The starting design was a nanobody directed at a VapC family toxin from a type II toxin-antitoxin system of Synechococcus elongatus. All structures and binding effects described here were predicted in silico, not measured.

Target: MIQLLIDTHILVWYLQADHHLDAKTAELLEDTRYDLNVSIVSIWEMAIKSGLGKLSLTIEFKDLKDLLGRLSIAVLPVEFEDIHEYLNLPFFNDHRDPFDRMLIAQSMRRSLRIVSNDSSFDLYNVDRIWI

Starting nanobody: QVQLQESGGGLVQAGGSLRLSCAASGGTSRIFAMGWFRQAPGKEREFVAASNRRKGSTYYADSVRGRFTISRDNAKNTVYLEMNSLKPEDTAVYYCAASSHPIAYFERPEEWEFWGQGTQVTVSS

Residues are numbered sequentially along each chain, not by an antibody scheme. The nanobody sat on a largely helical surface, using all three CDR loops. Its R30 and R53 formed salt bridges with target E30, while its R54 hydrogen-bonded to the target backbone. Binder F32, P102 and A104 covered a hydrophobic patch of target Y14, L15, L67 and L71. Nearby, binder Y59, A104 and F106 gathered around target R70, and binder Y105 reached target D63 and D66.

## Variant 1: F32→Y and S57→N

In the binder, F32 had packed against target Y14 and L71, and S57 had only grazed target S72. The pair of mutations was predicted to be tolerated, with no clear gain, and was not kept. Y32 lay against target E30 and L71, and N57 hydrogen-bonded to S72. Binder R54 and A104 each lost a backbone hydrogen bond, which may have offset the new one.

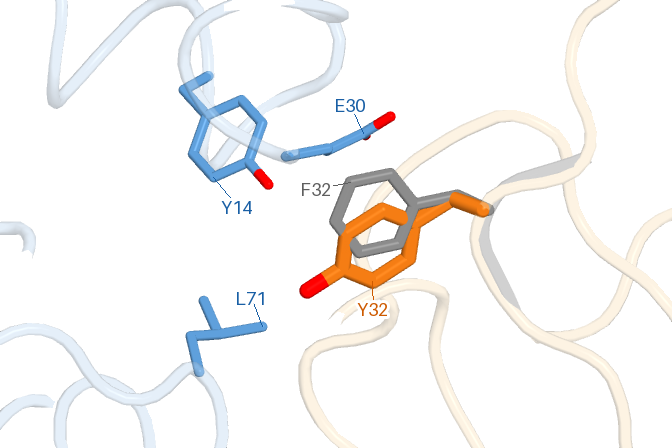
F32→Y near target Y14, E30 and L71, with the old binder laid onto the new pose, the old side chain in gray, the new in orange and target residues in blue. These views use one predicted model apiece and draw its polar contacts as dashes; the text counts only contacts that most of the models share.

## Variant 2: Y105→R and F106→I

Binder Y105 had rested on target D63 and hydrogen-bonded to D66, while F106 lay against target R70. The calculation was indifferent to the change, so the starting design stayed. R105 formed a salt bridge with D63 but came close to target K62, and this repulsion and the lost D66 bond plausibly cancelled the benefit. I106 still packed against R70.

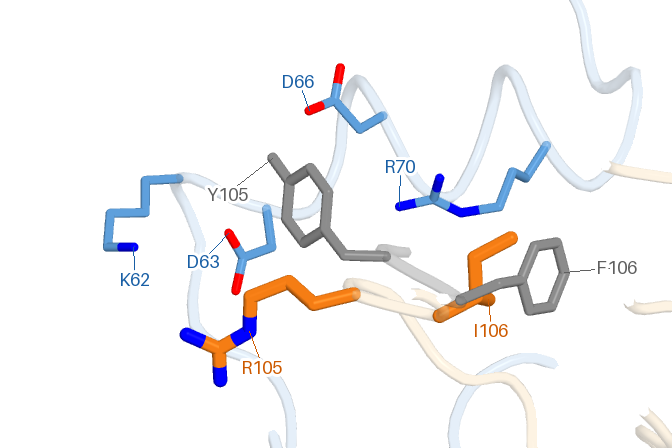
Y105→R and F106→I with target K62, D63, D66 and R70.

## Variant 3: R54→N and I103→E

Binder R54 had bonded to the backbone of target L29 and L71 and leaned on L36, whereas I103 just brushed target L67 and R70. This variant was predicted to be damaging. It could not be placed reliably on the target, leaving no new contacts to interpret. Asparagine may be too short to replace arginine, or glutamate may sit poorly beside a leucine.

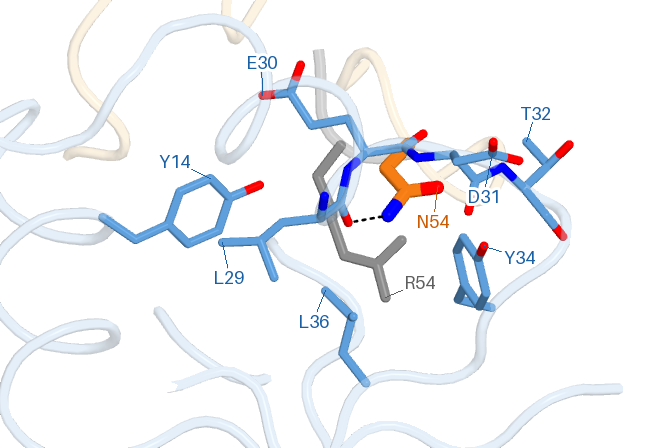
R54→N among target L29, E30, Y34 and L36.

## Variant 4: A104→G and Y105→V

Binder A104 had touched target L67 and made a backbone hydrogen bond with R70, next to Y105 on target D63 and D66. The calculation disfavored the two mutations and gave no dependable pose. Glycine removes a methyl group and loosens the loop, while valine cannot hydrogen-bond through its side chain, so either could have been responsible.

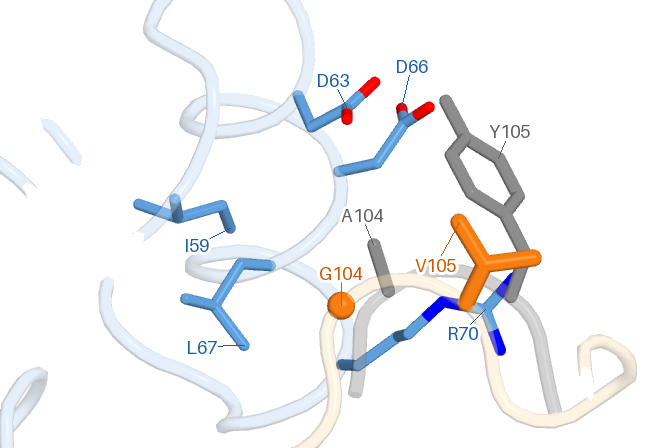
A104→G and Y105→V beside target D63, D66, L67 and R70.

## Variant 5: K55→R and A104→S

Binder K55 had leaned on target T32, and A104 on target L67. Together the mutations were predicted to be harmful, and the binding geometry became uncertain. Serine's hydroxyl may be unwelcome against leucine, though the bulkier head of R55 could also have interfered.

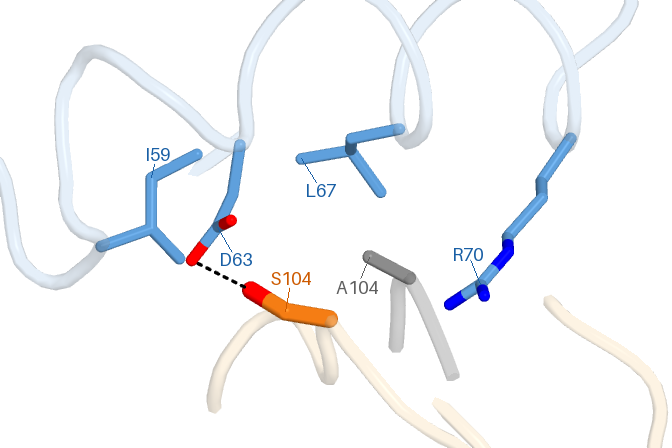
A104→S near target D63, L67 and R70.

## Variant 6: F32→V and Y105→F

The binder's F32 ring had covered target Y14 and L71, and Y105 had bonded to target D66. The variant was disfavored by the calculation, with no trustworthy placement. Valine might have left the hydrophobic patch poorly covered, and phenylalanine lacks tyrosine's hydrogen-bonding hydroxyl.

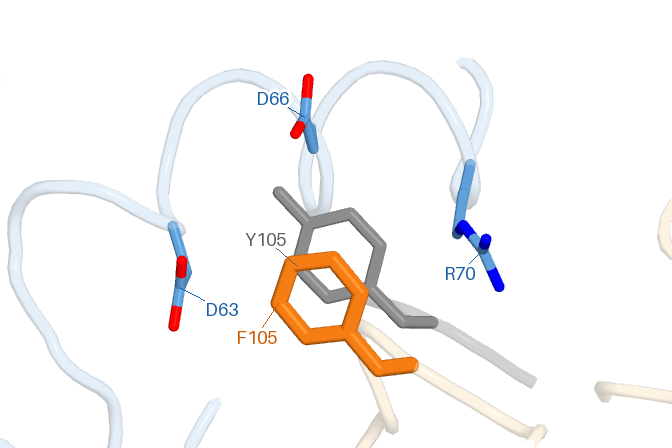
Y105→F with target D63, D66 and R70.

## Variant 7: S100→W and Y105→F

Binder S100 had made only glancing contact with target A17, while Y105 engaged target D63 and D66. This combination was predicted to be harmless but no better, and was left behind. W100 still hardly reached A17, and F105 kept the D63 packing without the D66 bond. The hydroxyl therefore seemed dispensable, making V32 the likelier culprit in variant 6.

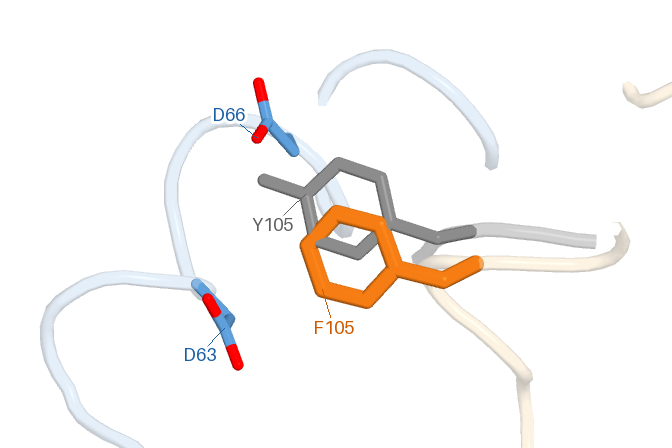
Y105→F beside target D63 and D66.

## Variant 8: Y59→W and I103→Y

Binder Y59 had packed against target R70 and bonded to its backbone, with I103 at the fringe of target L67 and R70. A damaging effect was predicted, and no convincing pose emerged. Both replacements were larger, so crowding around R70 is one possible explanation.

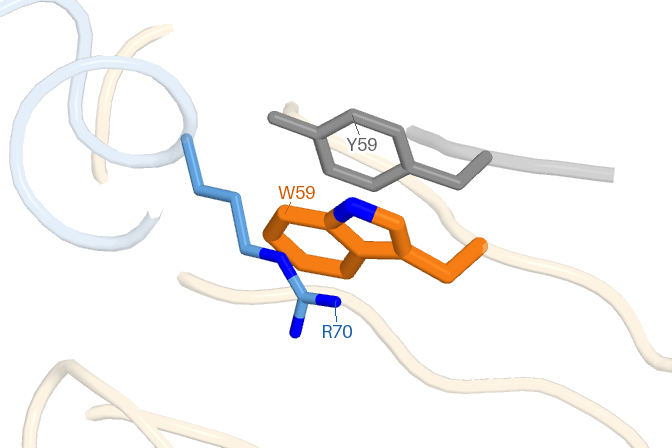
Y59→W next to target R70.

## Variant 9: R54→K and A104→R

Binder R54 had held the backbone of target L29 and L71, and A104 had sat against target L67 and R70. The calculation disfavored this pair and could not settle on a pose. Lysine keeps the charge but lacks arginine's broad array of hydrogen-bond donors. R104, meanwhile, would bring bulk and a like charge close to R70.

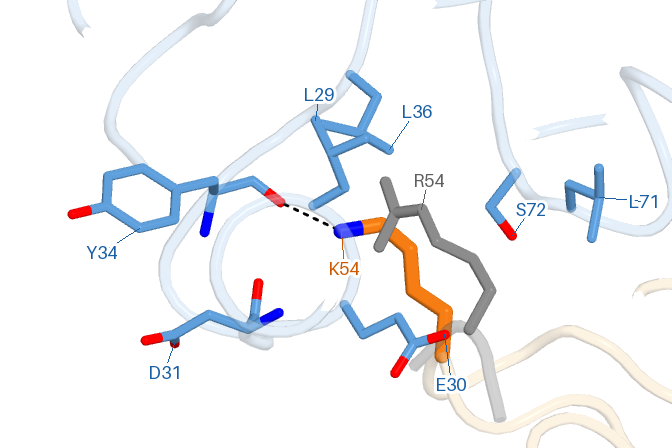
R54→K near target L29, E30, L36 and L71.

## Variant 10: R54→S and A104→V

The same binder positions changed, R54 by target L29, L36 and L71, and A104 by target L67 and R70. The result was predicted to be harmful, without a reliable pose. Serine probably could not span the gap to the target backbone, and branched valine may not have fitted where alanine did.

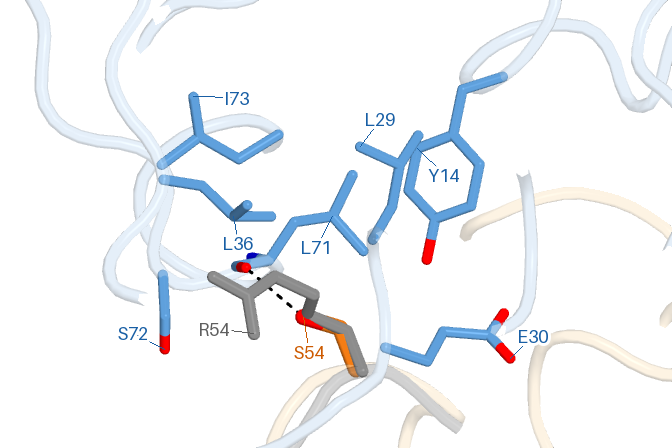
R54→S with target L29, L36 and L71.

## Variant 11: P102→R and E107→T

Binder P102 had nestled among target L15, L67 and L71, while E107 scarcely met target R70. These mutations were predicted to be damaging, and the placement was doubtful. Putting a charge among three leucines seems the likelier cause, although T107 also removed an acid near R70.

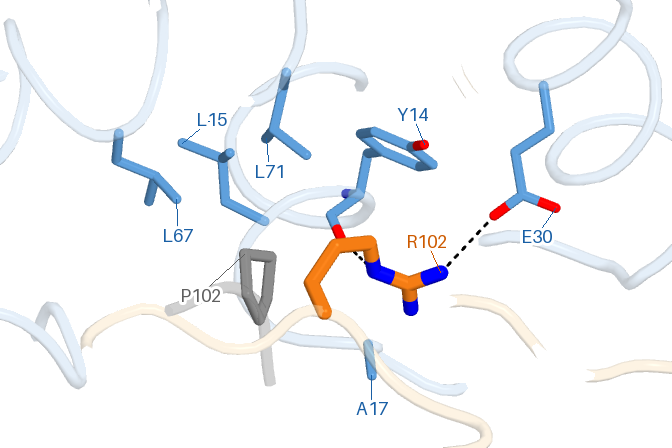
P102→R facing target L15, L67 and L71.

## Variant 12: Y59→F and Y105→W

Both binder tyrosines had made hydrogen bonds, Y59 to the backbone of target R70 and Y105 to target D66. Replacing them was disfavored by the calculation, which yielded no credible pose. The lost Y59 hydroxyl or the bulk of W105 may have mattered, but their effects could not be separated.

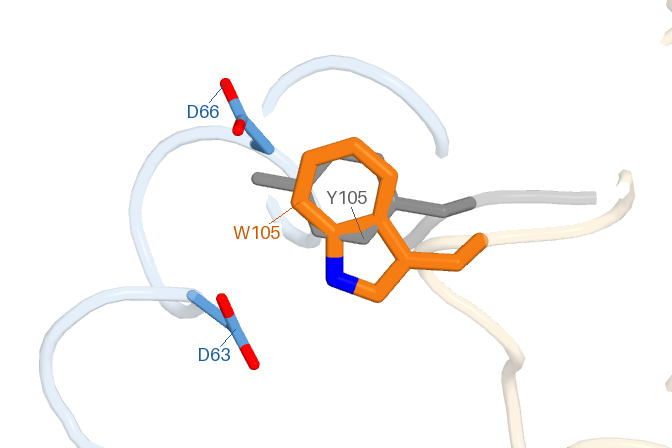
Y105→W beside target D63 and D66.

## Variant 13: F32→H and S57→N

Binder F32 had lain against target Y14 and L71, and S57 had skimmed target S72. This pairing was predicted to be strongly advantageous and became the best design so far. H32 both packed against Y14 and hydrogen-bonded to it, while N57 bonded to S72 and the backbone of target R70. Binder R54 gained contact with target T32 but lost its bond to L71.

Variant 1 also carried N57, so the difference between them lay in histidine versus tyrosine. The smaller polar ring probably suited the space beside Y14 better. Whether H32 would have helped without N57 was not tested.

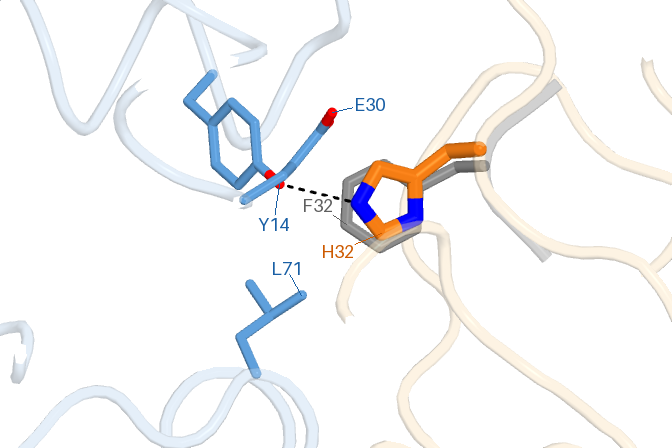
F32→H with target Y14, E30 and L71.

## Variant 14: N57→I and H101→F

In the new best design, binder N57 had bonded to target R70 and S72, and H101 had lightly touched target L15, Q16 and A17. The change was predicted to be severely damaging. I57 made only faint contact, although F101 packed against Q16 and A17 and binder E107 gained a salt bridge with R70. Losing asparagine's hydrogen bonds likely outweighed these additions, though F101 may have contributed to the decline.

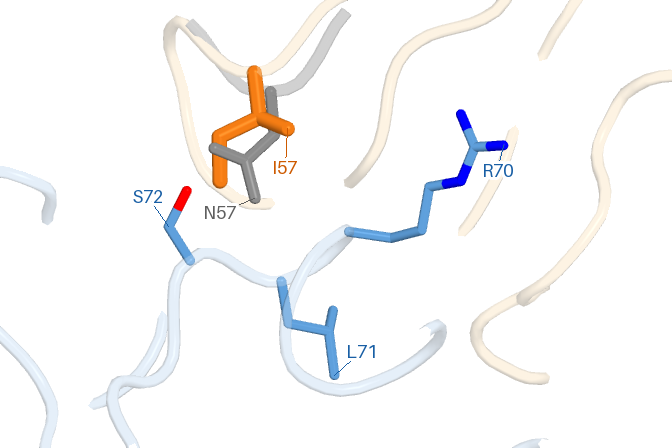
N57→I near target R70, L71 and S72.

## Variant 15: Y59→D and S100→L

Here binder Y59 had simply packed against target R70, and S100 had remained at the edge of target A17. The mutations were predicted to be tolerated, about level with variant 13, and were not adopted. D59 added a salt bridge with R70, while L100 stayed peripheral. Binder N52 and N57 gained packing against target L71, but N52 lost its bond to the R70 backbone, perhaps evening out the gains.

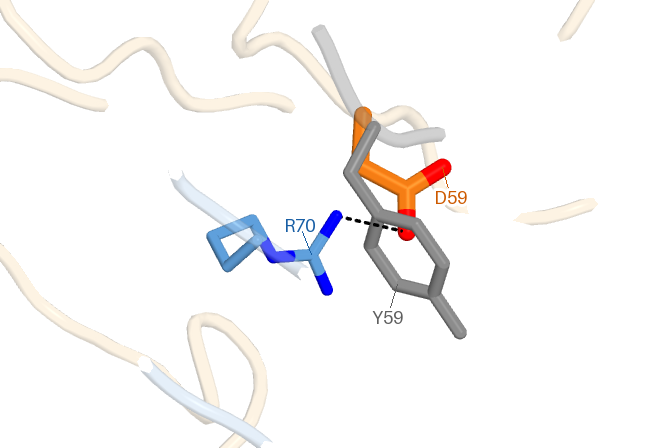
Y59→D next to target R70.

## Variant 16: H101→P and I103→L

Both binder residues had been marginal, H101 near target L15, Q16 and A17, and I103 near target L67 and R70. The pair was predicted to be helpful and was carried forward. The new side chains remained marginal, so their own contacts did not explain the gain. Elsewhere, binder R30 met target A26, R54 bonded to the backbone of target D31, and H32 reached A17 while losing its hydrogen bond to Y14. Proline may have stiffened CDR3 in a useful shape, but neither mutation was tested alone.

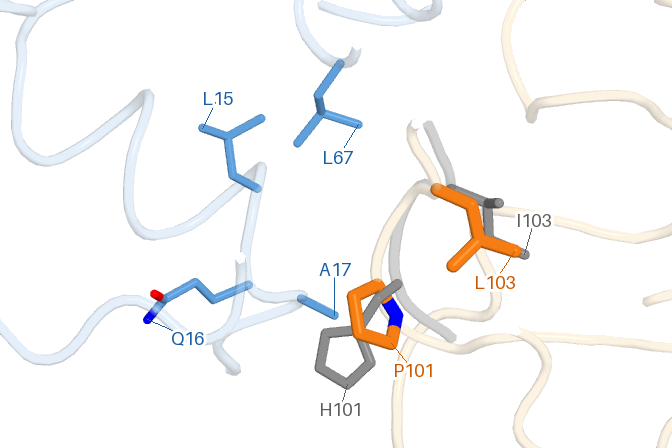
H101→P and I103→L with target L15, Q16, A17 and L67.

## The resulting design

Variant 16 was the best overall, carrying F32→H, S57→N, H101→P and I103→L. It was predicted to bind far better than the start, with a confidently modelled interface.

Final nanobody: QVQLQESGGGLVQAGGSLRLSCAASGGTSRIHAMGWFRQAPGKEREFVAASNRRKGNTYYADSVRGRFTISRDNAKNTVYLEMNSLKPEDTAVYYCAASSPPLAYFERPEEWEFWGQGTQVTVSS

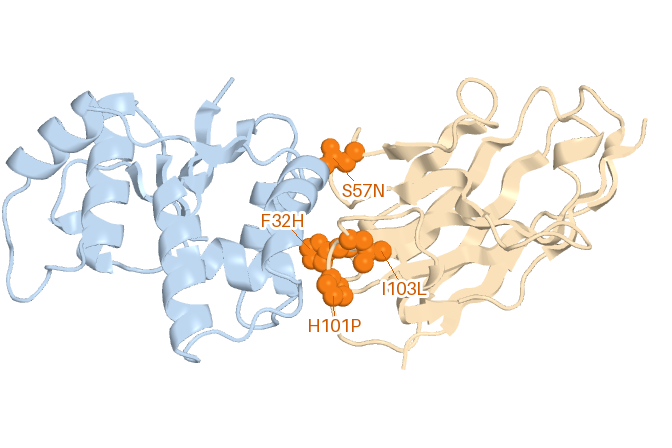
The whole final complex, with the target in pale blue, the binder in pale orange and the side chains that differ from the start as orange spheres.

The predictions favored a compact hydrophobic core ringed by hydrogen bonds. In the core, binder P102 covered target L15 and L71, small A104 fitted against L67, and H32 lay against Y14. Around it, binder R30 and R53 paired with target E30, and the long R54 bonded to the backbone of L29, D31 and Y34. Binder N52, N57, Y59 and A104 all hydrogen-bonded with target R70, with N57 also reaching S72. Binder Y105 engaged target D63 and D66.

There was some latitude at binder positions 100, 105 and 106, and for aspartate at 59, but extra bulk or salt bridges there brought no predicted gain. The calculations argued against replacing R54 or A104, putting a charge at 102 or making 57 hydrophobic. Since every variant changed two residues, these cautions remain inferences from pairs.